Editing a nanobody against ribosomal protein uS17

The target is the bacterial small ribosomal subunit protein uS17: MNASKKKDSNSKIVTGVVVSNKMDKTAVVAIERLEQHALYKKRIRKTTKLSVHDPENSCNIGDIIAIRETRPISKCKSWALVEVLTKSKIVD

The starting binder is a nanobody, numbered sequentially along its chain: EVQLVESGGGVVQPGGSLRLSCVASRIIIRYNIMAWYRQTPGNQRDWLATIMTAGLTVYADSVKGRFTVSRDNAKNTVYLQMNSLRPEDTALYYCRDNNGDYWGQGTLVTVSS

In silico complex, binder last:
Amino acid sequence: MNASKKKDSNSKIVTGVVVSNKMDKTAVVAIERLEQHALYKKRIRKTTKLSVHDPENSCNIGDIIAIRETRPISKCKSWALVEVLTKSKIVD
Amino acid sequence: EVQLVESGGGVVQPGGSLRLSCVASRIIIRYNIMAWYRQTPGNQRDWLATIMTAGLTVYADSVKGRFTVSRDNAKNTVYLQMNSLRPEDTALYYCRDNNGDYWGQGTLVTVSS
Repeated sequence: MNASKKKDSNSKIVTGVVVSNKMDKTAVVAIERLEQHALYKKRIRKTTKLSVHDPENSCNIGDIIAIRETRPISKCKSWALVEVLTKSKIVD
Repeated sequence: EVQLVESGGGVVQPGGSLRLSCVASRIIIRYNIMAWYRQTPGNQRDWLATIMTAGLTVYADSVKGRFTVSRDNAKNTVYLQMNSLRPEDTALYYCRDNNGDYWGQGTLVTVSS
């Protein structure tokens, strides 16, 4: 059975930038709050750092990645890597 | 055709400051994730800073507090303000449009005593 259907039904995907990958299987990711950076609240500058499950240790500092919220993987980790959108390291 | 043109590089003494510019054509940087990188000979390009579409800025630890990325949407230009420069900051600096994977030609920064 293809499990991709379950992922699609809960697919609130957020884009962020990896700021640390020092922990095993965990990337720290900064995201921007998009809702209302409008004049009255100015929440656009708010940086939120999330601990993201990265079981393959695929994330490098500076990567642009897609993440999704999941059931808690640990007490402090309820986000998981979906995919690396733009790699920060260029080999070539 | 899309072009990113970096400028503002040069020779500066340690502790000095430089401001790099990256002028874009054929893309509107307001809608793109833009980043700065640098490269020394024999090494991979190192990520330095990213400015995201809604204005979030993120920095590598090695430059946090010394470098500031910003943009001027009216001039379609991304800036990198570099303060408190050190000899290890000597490198070729590149601007990148992460959305389209476009790079500039680089601008050389030399910090020497």

Every structure and outcome described here is a computed prediction, not an experimental measurement.

In the first trial, does the variant with p.Arg96Ala and p.Asn98Asp, both in the binder's CDR3, retain less affinity than its parent, the starting design? Yes, it is predicted to retain less. In the parent, Arg96 hydrogen-bonds to the backbone of target Lys87, and Asn98 rests against target Ile64 and Thr86. The variant cannot be placed reliably on the target. Alanine cannot supply arginine's side-chain hydrogen bond, but the paired edits leave the cause open. Neither is kept.

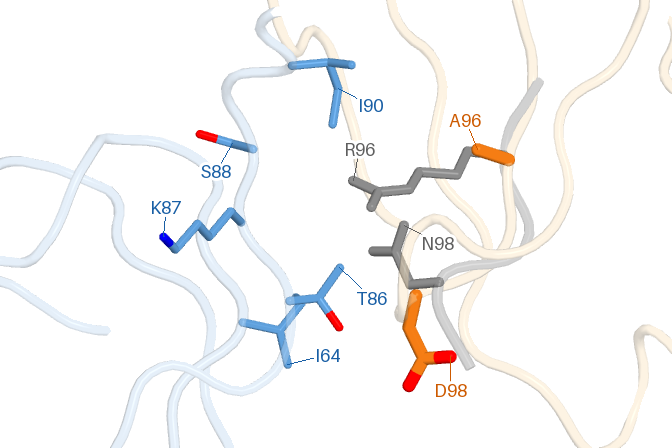
Edits p.Arg96Ala and p.Asn98Asp near target Ile64, Thr86 and Lys87, with old side chains gray, new ones orange and target residues blue. Dashes in these pictures mark polar contacts in a single prediction; the description keeps to bonds found in a majority of the models.

Would you expect p.Ile28Thr in CDR1, together with p.Thr53Pro in CDR2, to destabilise the complex? No, the complex is predicted to be stabilised, and this variant becomes the parent. Binder position 28 makes no lasting contact before or after. Thr53 hydrogen-bonds to target Glu32, which proline only grazes. Elsewhere, binder Tyr37 meets target Ile90, and binder Trp47 forms a backbone hydrogen bond with target Ser88, while Arg96's bond to Lys87 and some CDR2 packing disappear. Proline may stiffen the loop usefully, but neither edit can be credited alone.

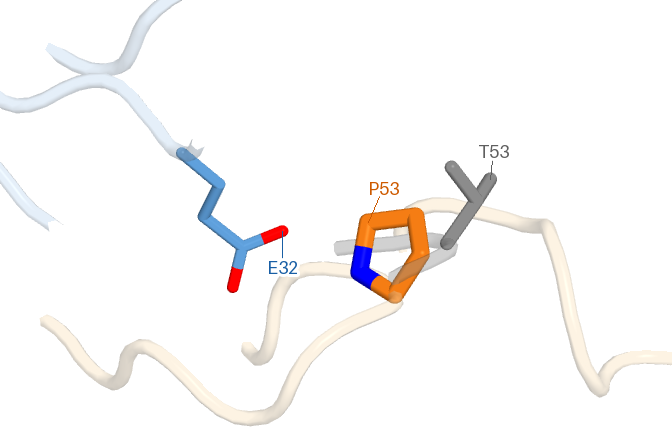
Edit p.Thr53Pro beside target Glu32.

Does p.Ala54Leu, in CDR2, weaken or strengthen the binder's grip? It strengthens the predicted grip and is carried forward. Alanine touches target Glu32 and Arg45, with a backbone hydrogen bond to Glu32. Leucine keeps these, extends to target Arg33 and Leu34, and adds a backbone hydrogen bond to Arg45. Binder Leu56 also regains contact with target Ile31. The larger nonpolar side chain probably covers more of this strand surface, where even charged residues offer hydrocarbon stems to lean on.

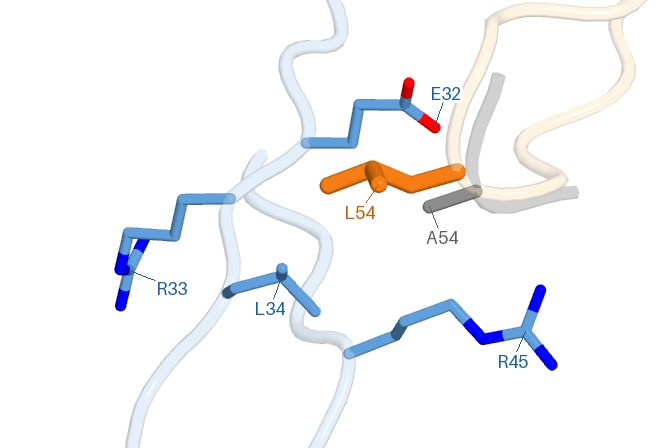
Edit p.Ala54Leu among target Glu32, Arg33, Leu34 and Arg45.

What is the net effect on binding when the parent receives p.Leu54Ile and p.Asn98Lys? A large predicted loss, so the parent stays. Leu54 lies across target residues 32 to 34 and Arg45, and Asn98 touches target Thr86, but the variant has no dependable binding arrangement. Isoleucine branches closer to the backbone than leucine, and lysine adds length and positive charge. Either could be responsible.

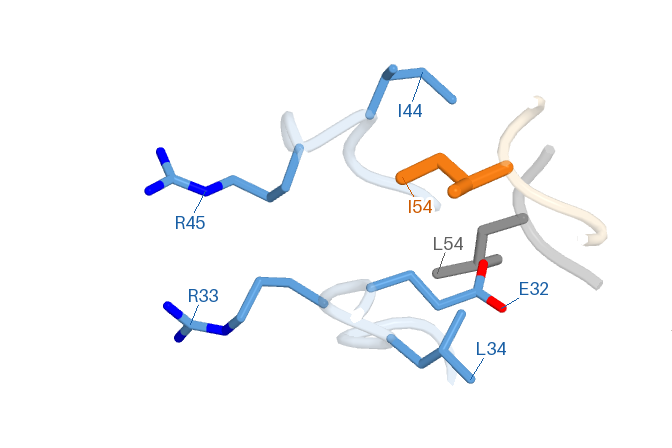
Edit p.Leu54Ile with target Glu32, Arg33, Leu34 and Arg45.

Where does p.Asn98Asp belong on its own: stronger binder, weaker binder or no change? Stronger binder, by prediction, and it becomes the parent. Asparagine only lies against target Thr86, whereas aspartate keeps that contact and adds a hydrogen bond. The two are nearly the same size, so the gain plausibly comes from the carboxylate, a good hydrogen-bond acceptor. This casts suspicion on p.Arg96Ala in the first trial, although the parent there was different.

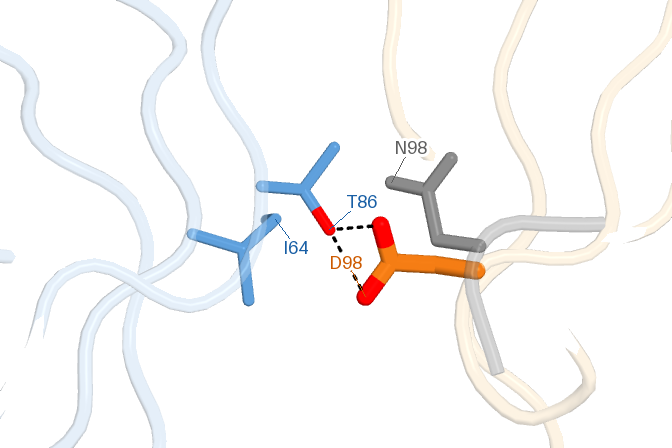
Edit p.Asn98Asp near target Ile64 and Thr86.

Does p.Leu54Thr reduce the binder's affinity? Yes, predicted affinity falls sharply, and the edit is dropped. Threonine makes new hydrogen bonds to target Glu32 and Thr47 and touches Lys46, but gives up leucine's contacts with Arg33 and Leu34 and the backbone bond to Arg45. Other contacts rearrange too, with binder Gly55 losing its backbone bond to Glu32 and binder Ile33 leaving target Ile64. The added polar contacts apparently cannot repay the lost nonpolar coverage and backbone bonding.

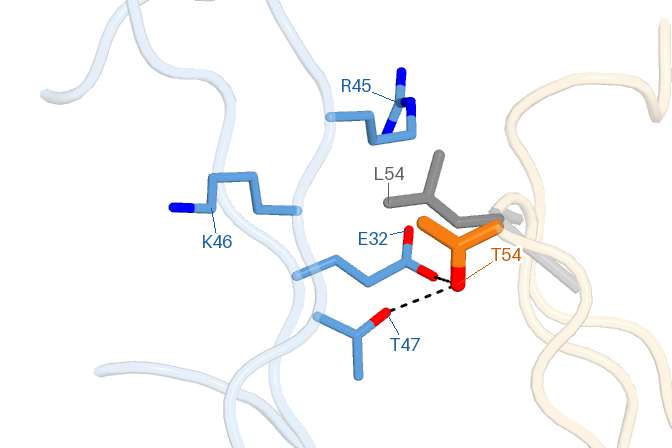
Edit p.Leu54Thr among target Glu32, Arg45, Lys46 and Thr47.

Does the p.Arg96Ser variant retain less affinity than the parent? Yes, far less in the prediction, and it is set aside. In this parent, the CDR3 arginine leans against target Thr86, while the much shorter serine makes no consistent contact. Nearby, binder Asp98 loses its packing and side-chain hydrogen bond with Thr86, gaining a backbone bond instead. Arginine therefore seems both to touch the target and to help position the aspartate.

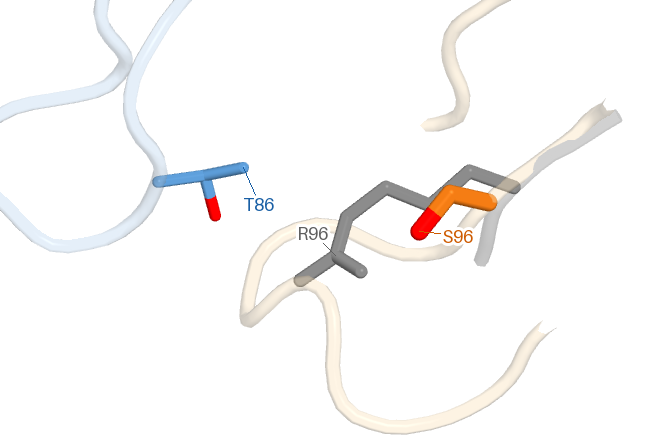
Edit p.Arg96Ser near target Thr86.

Would you expect p.Leu54Asp to destabilise the complex? Yes, the modelled complex is greatly destabilised, and leucine stays. The parent's contacts with target Glu32, Arg33, Leu34 and Arg45 give way to a placement too uncertain to interpret. The target's arginines might seem inviting to an acid, but aspartate removes nonpolar surface and would bring negative charge close to Glu32. As with threonine, a polar side chain appears to be a poor substitute here.

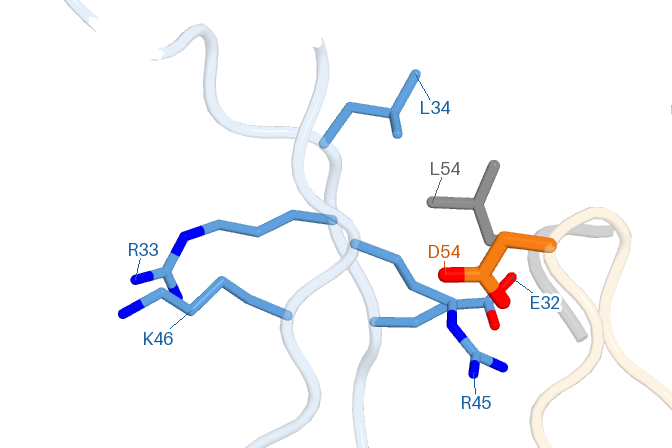
Edit p.Leu54Asp with target Glu32, Arg33, Leu34 and Arg45.

Does p.Asp98Ile weaken or strengthen the grip? It weakens the predicted grip, so the parent is unchanged. Isoleucine still touches target Thr86, but its side chain cannot hydrogen-bond. The binder's framework is also affected: Tyr37 switches its hydrogen bond from the backbone of target Lys87 to that of Ser88, Gln39 loses its bond to target Asp92, and the binder's own Arg45 loses its backbone bond with target Ile90. Contact with Thr86 alone seems insufficient to replace aspartate.

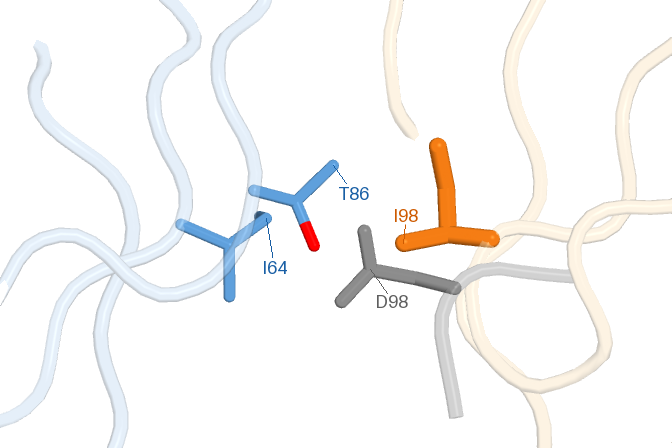
Edit p.Asp98Ile near target Ile64 and Thr86.

What is the net effect of p.Asp98His on binding? A predicted net loss, and the edit is not kept. Histidine touches target Ile64 as well as Thr86, yet lacks aspartate's hydrogen bond to Thr86. The bonds from binder Tyr37 to target Lys87 and from binder Trp47 to target Ser88 also vanish, as does the salt bridge between binder Asp46 and target Lys89. The ring's extra contact probably counts for less than these polar links.

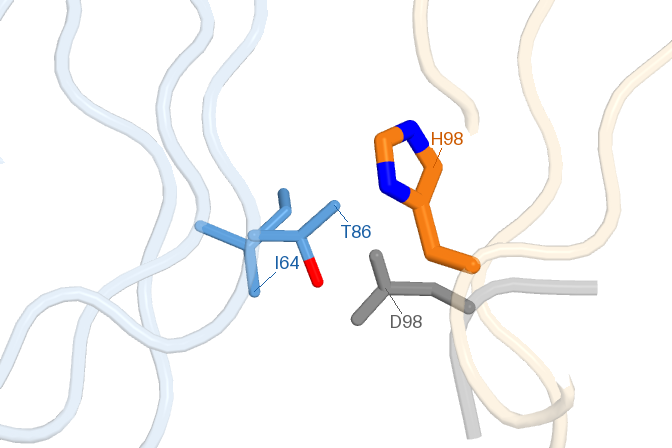
Edit p.Asp98His near target Ile64 and Thr86.

Would you sort p.Leu56Gln, in CDR2, under stronger binder, weaker binder or no change? It is predicted to be a much weaker binder and is discarded. Leu56 nestles against target Ala30, Ile31, Glu32 and Thr47, and its backbone hydrogen-bonds to Glu32. With glutamine, no trustworthy pose emerges. Its polar amide is likely a poor match for a patch that leucine covers with hydrocarbon.

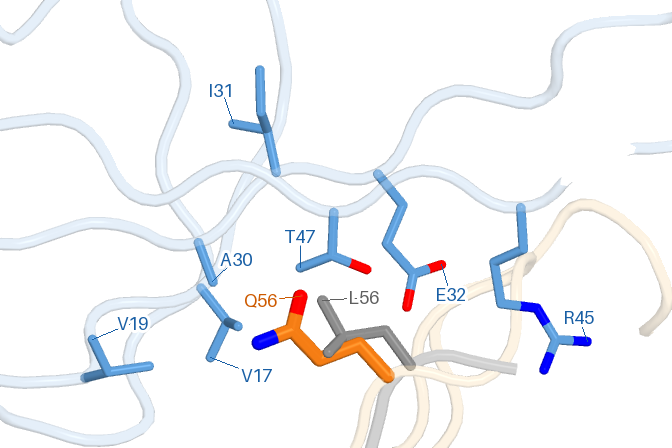
Edit p.Leu56Gln among target Ala30, Ile31, Glu32 and Thr47.

Do p.Arg96Ser and p.Asp98Tyr together reduce affinity? Yes, computed affinity drops steeply, and neither is adopted. Serine again fails to hold arginine's contact with target Thr86. Tyrosine lies against target Ile64 and Leu85, and a backbone bond to Thr86 replaces aspartate's side-chain bond. Since p.Arg96Ser alone already gives a large loss, we can say only that tyrosine does not rescue it.

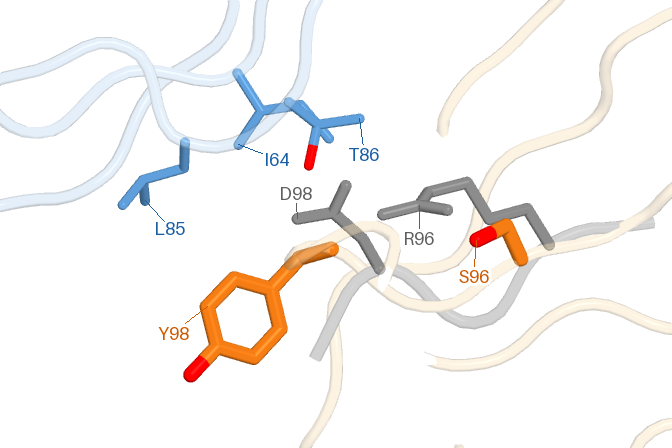
Edits p.Arg96Ser and p.Asp98Tyr near target Ile64, Leu85 and Thr86.

Does the variant carrying p.Met52Thr and p.Leu56Asn, both in CDR2, retain less affinity than the parent? Yes, it is predicted to retain far less, so the parent stands. Met52 rests on target Glu32, and Leu56 covers target residues 30 to 32 and Thr47. The variant's position on the target is unresolved. Both edits put polar groups in place of nonpolar ones, which may undermine the loop's packing, but their effects cannot be separated.

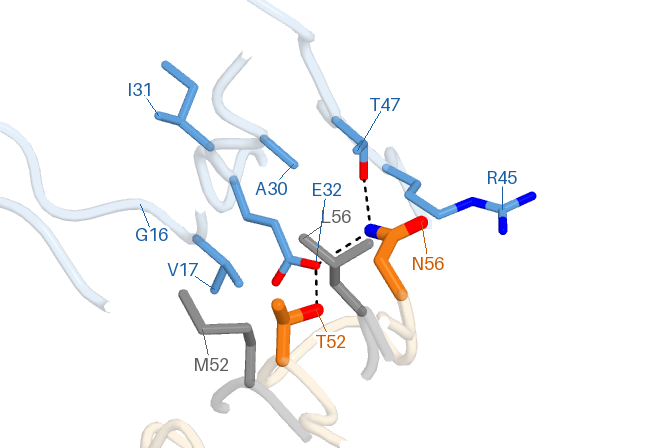
Edits p.Met52Thr and p.Leu56Asn near target Ala30, Ile31, Glu32 and Thr47.

Would you expect p.Met52Asn alone to destabilise the complex? Yes, the prediction is a severe destabilisation, and methionine stays. Its contact with target Glu32 looks modest, yet asparagine leaves the binder without a well-defined pose. That contact hardly explains so large an effect. The flexible, nonpolar methionine may also support the shape of CDR2.

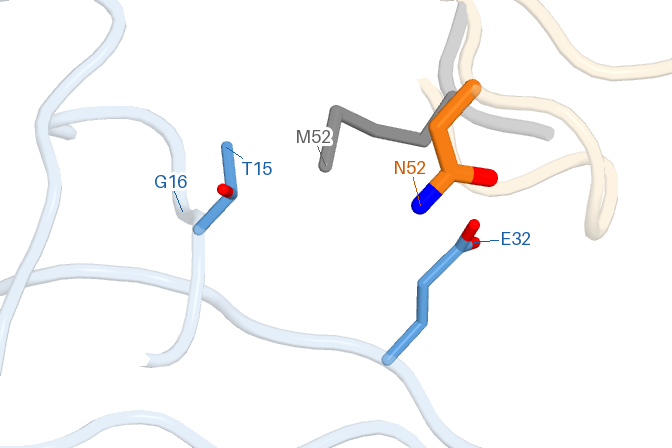
Edit p.Met52Asn near target Thr15, Gly16 and Glu32.

Does p.Leu56Ile weaken or strengthen the grip? It greatly weakens the modelled grip and is not carried forward. Isoleucine preserves the backbone bond to target Glu32 and still touches Glu32 and Thr47, but loses leucine's contacts with Ala30 and Ile31. These side chains are isomers, so the difference is probably one of shape. Taken with the glutamine result, this suggests that the site needs both leucine's nonpolar character and its branching farther from the backbone.

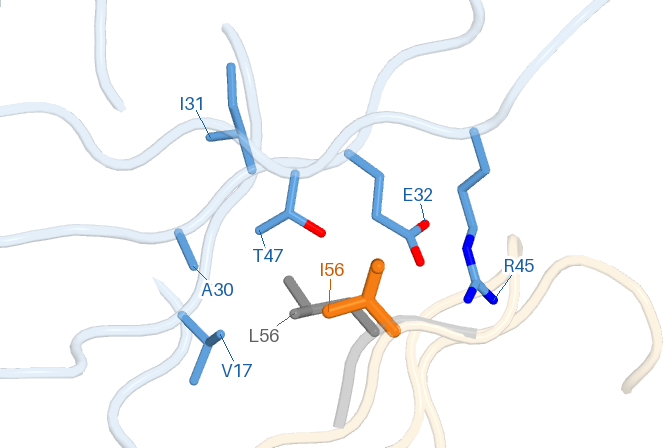
Edit p.Leu56Ile among target Ala30, Ile31, Glu32 and Thr47.

What net effect does p.Asp98Glu have on binding? A net loss is predicted, and aspartate remains. Glutamate keeps the negative charge and still touches target Thr86, but the hydrogen bond is gone, along with the salt bridge from binder Asp46 to target Lys89. The extra methylene presumably puts the carboxylate out of position. Asparagine, isoleucine, histidine and glutamate all lack this bond to Thr86, and all fare worse than aspartate.

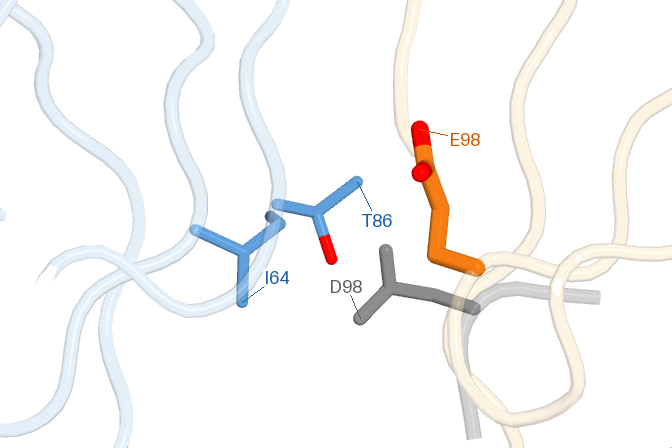
Edit p.Asp98Glu near target Ile64 and Thr86.

Which bin takes p.Met52Arg: stronger binder, weaker binder or no change? Weaker binder, by a wide predicted margin, so the parent is retained. Methionine lies against target Glu32, and an arginine might be expected to form a salt bridge there. Instead, no credible bound arrangement is found. Both short, neutral asparagine and long, charged arginine fare badly, which suggests that this position depends on methionine's nonpolar fit.

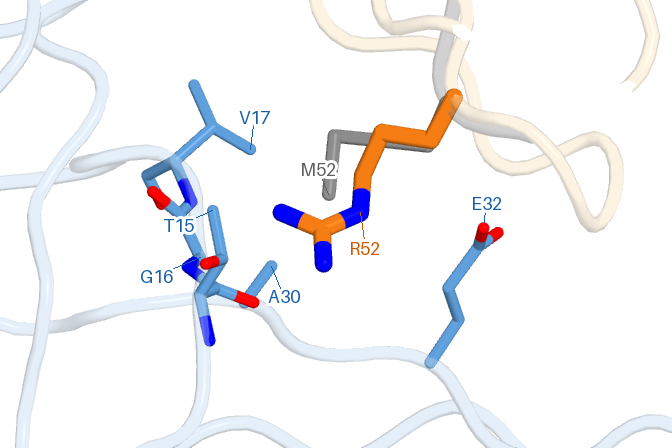
Edit p.Met52Arg near target Thr15, Val17, Ala30 and Glu32.

The best design overall carries p.Ile28Thr, p.Thr53Pro, p.Ala54Leu and p.Asn98Asp. It is predicted to bind far better than the starting design, with moderate confidence in the modelled interface.

Its sequence is: EVQLVESGGGVVQPGGSLRLSCVASRITIRYNIMAWYRQTPGNQRDWLATIMPLGLTVYADSVKGRFTVSRDNAKNTVYLQMNSLRPEDTALYYCRDDNGDYWGQGTLVTVSS

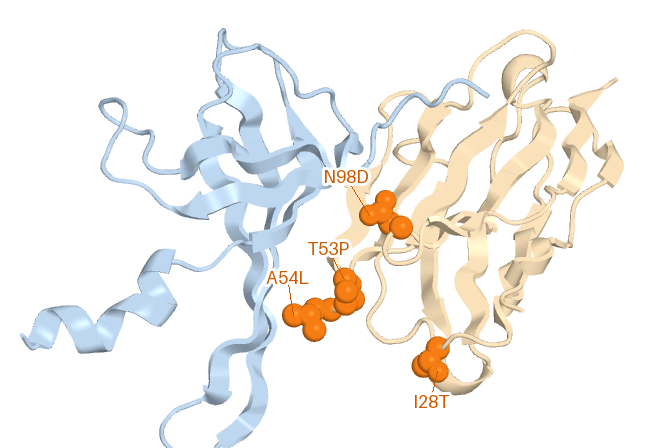
The whole final complex, with the target pale blue, the binder pale orange and the side chains that differ from the start shown as orange spheres.

Against the target's strand surface around Glu32, the predictions favor well-fitted nonpolar side chains in CDR2, supported by backbone hydrogen bonds. That means methionine at binder position 52, leucine at 54 to reach target Arg33, Leu34 and Arg45, and leucine at 56 to cover target Ala30, Ile31 and Thr47. Thr28 and Pro53 are favored as a pair, with their separate contributions unknown.

At target Thr86, the predictions favor a short, hydrogen-bonding aspartate at binder position 98, accompanied by the long arginine at 96. The binder's framework also holds the target's tail, from Lys87 to Asp92, through Tyr37, Gln39, Gln44, Arg45, Asp46, Trp47 and Trp103. These framework positions are not edited in any trial, so their side-chain preferences are untested.

The predictions advise against polar or charged replacements at binder positions 52, 54 and 56, even where an opposite charge lies nearby. They also disfavor treating isoleucine as equivalent to leucine at 56, shortening Arg96, and trading Asp98 for a larger side chain that loses the hydrogen bond to target Thr86.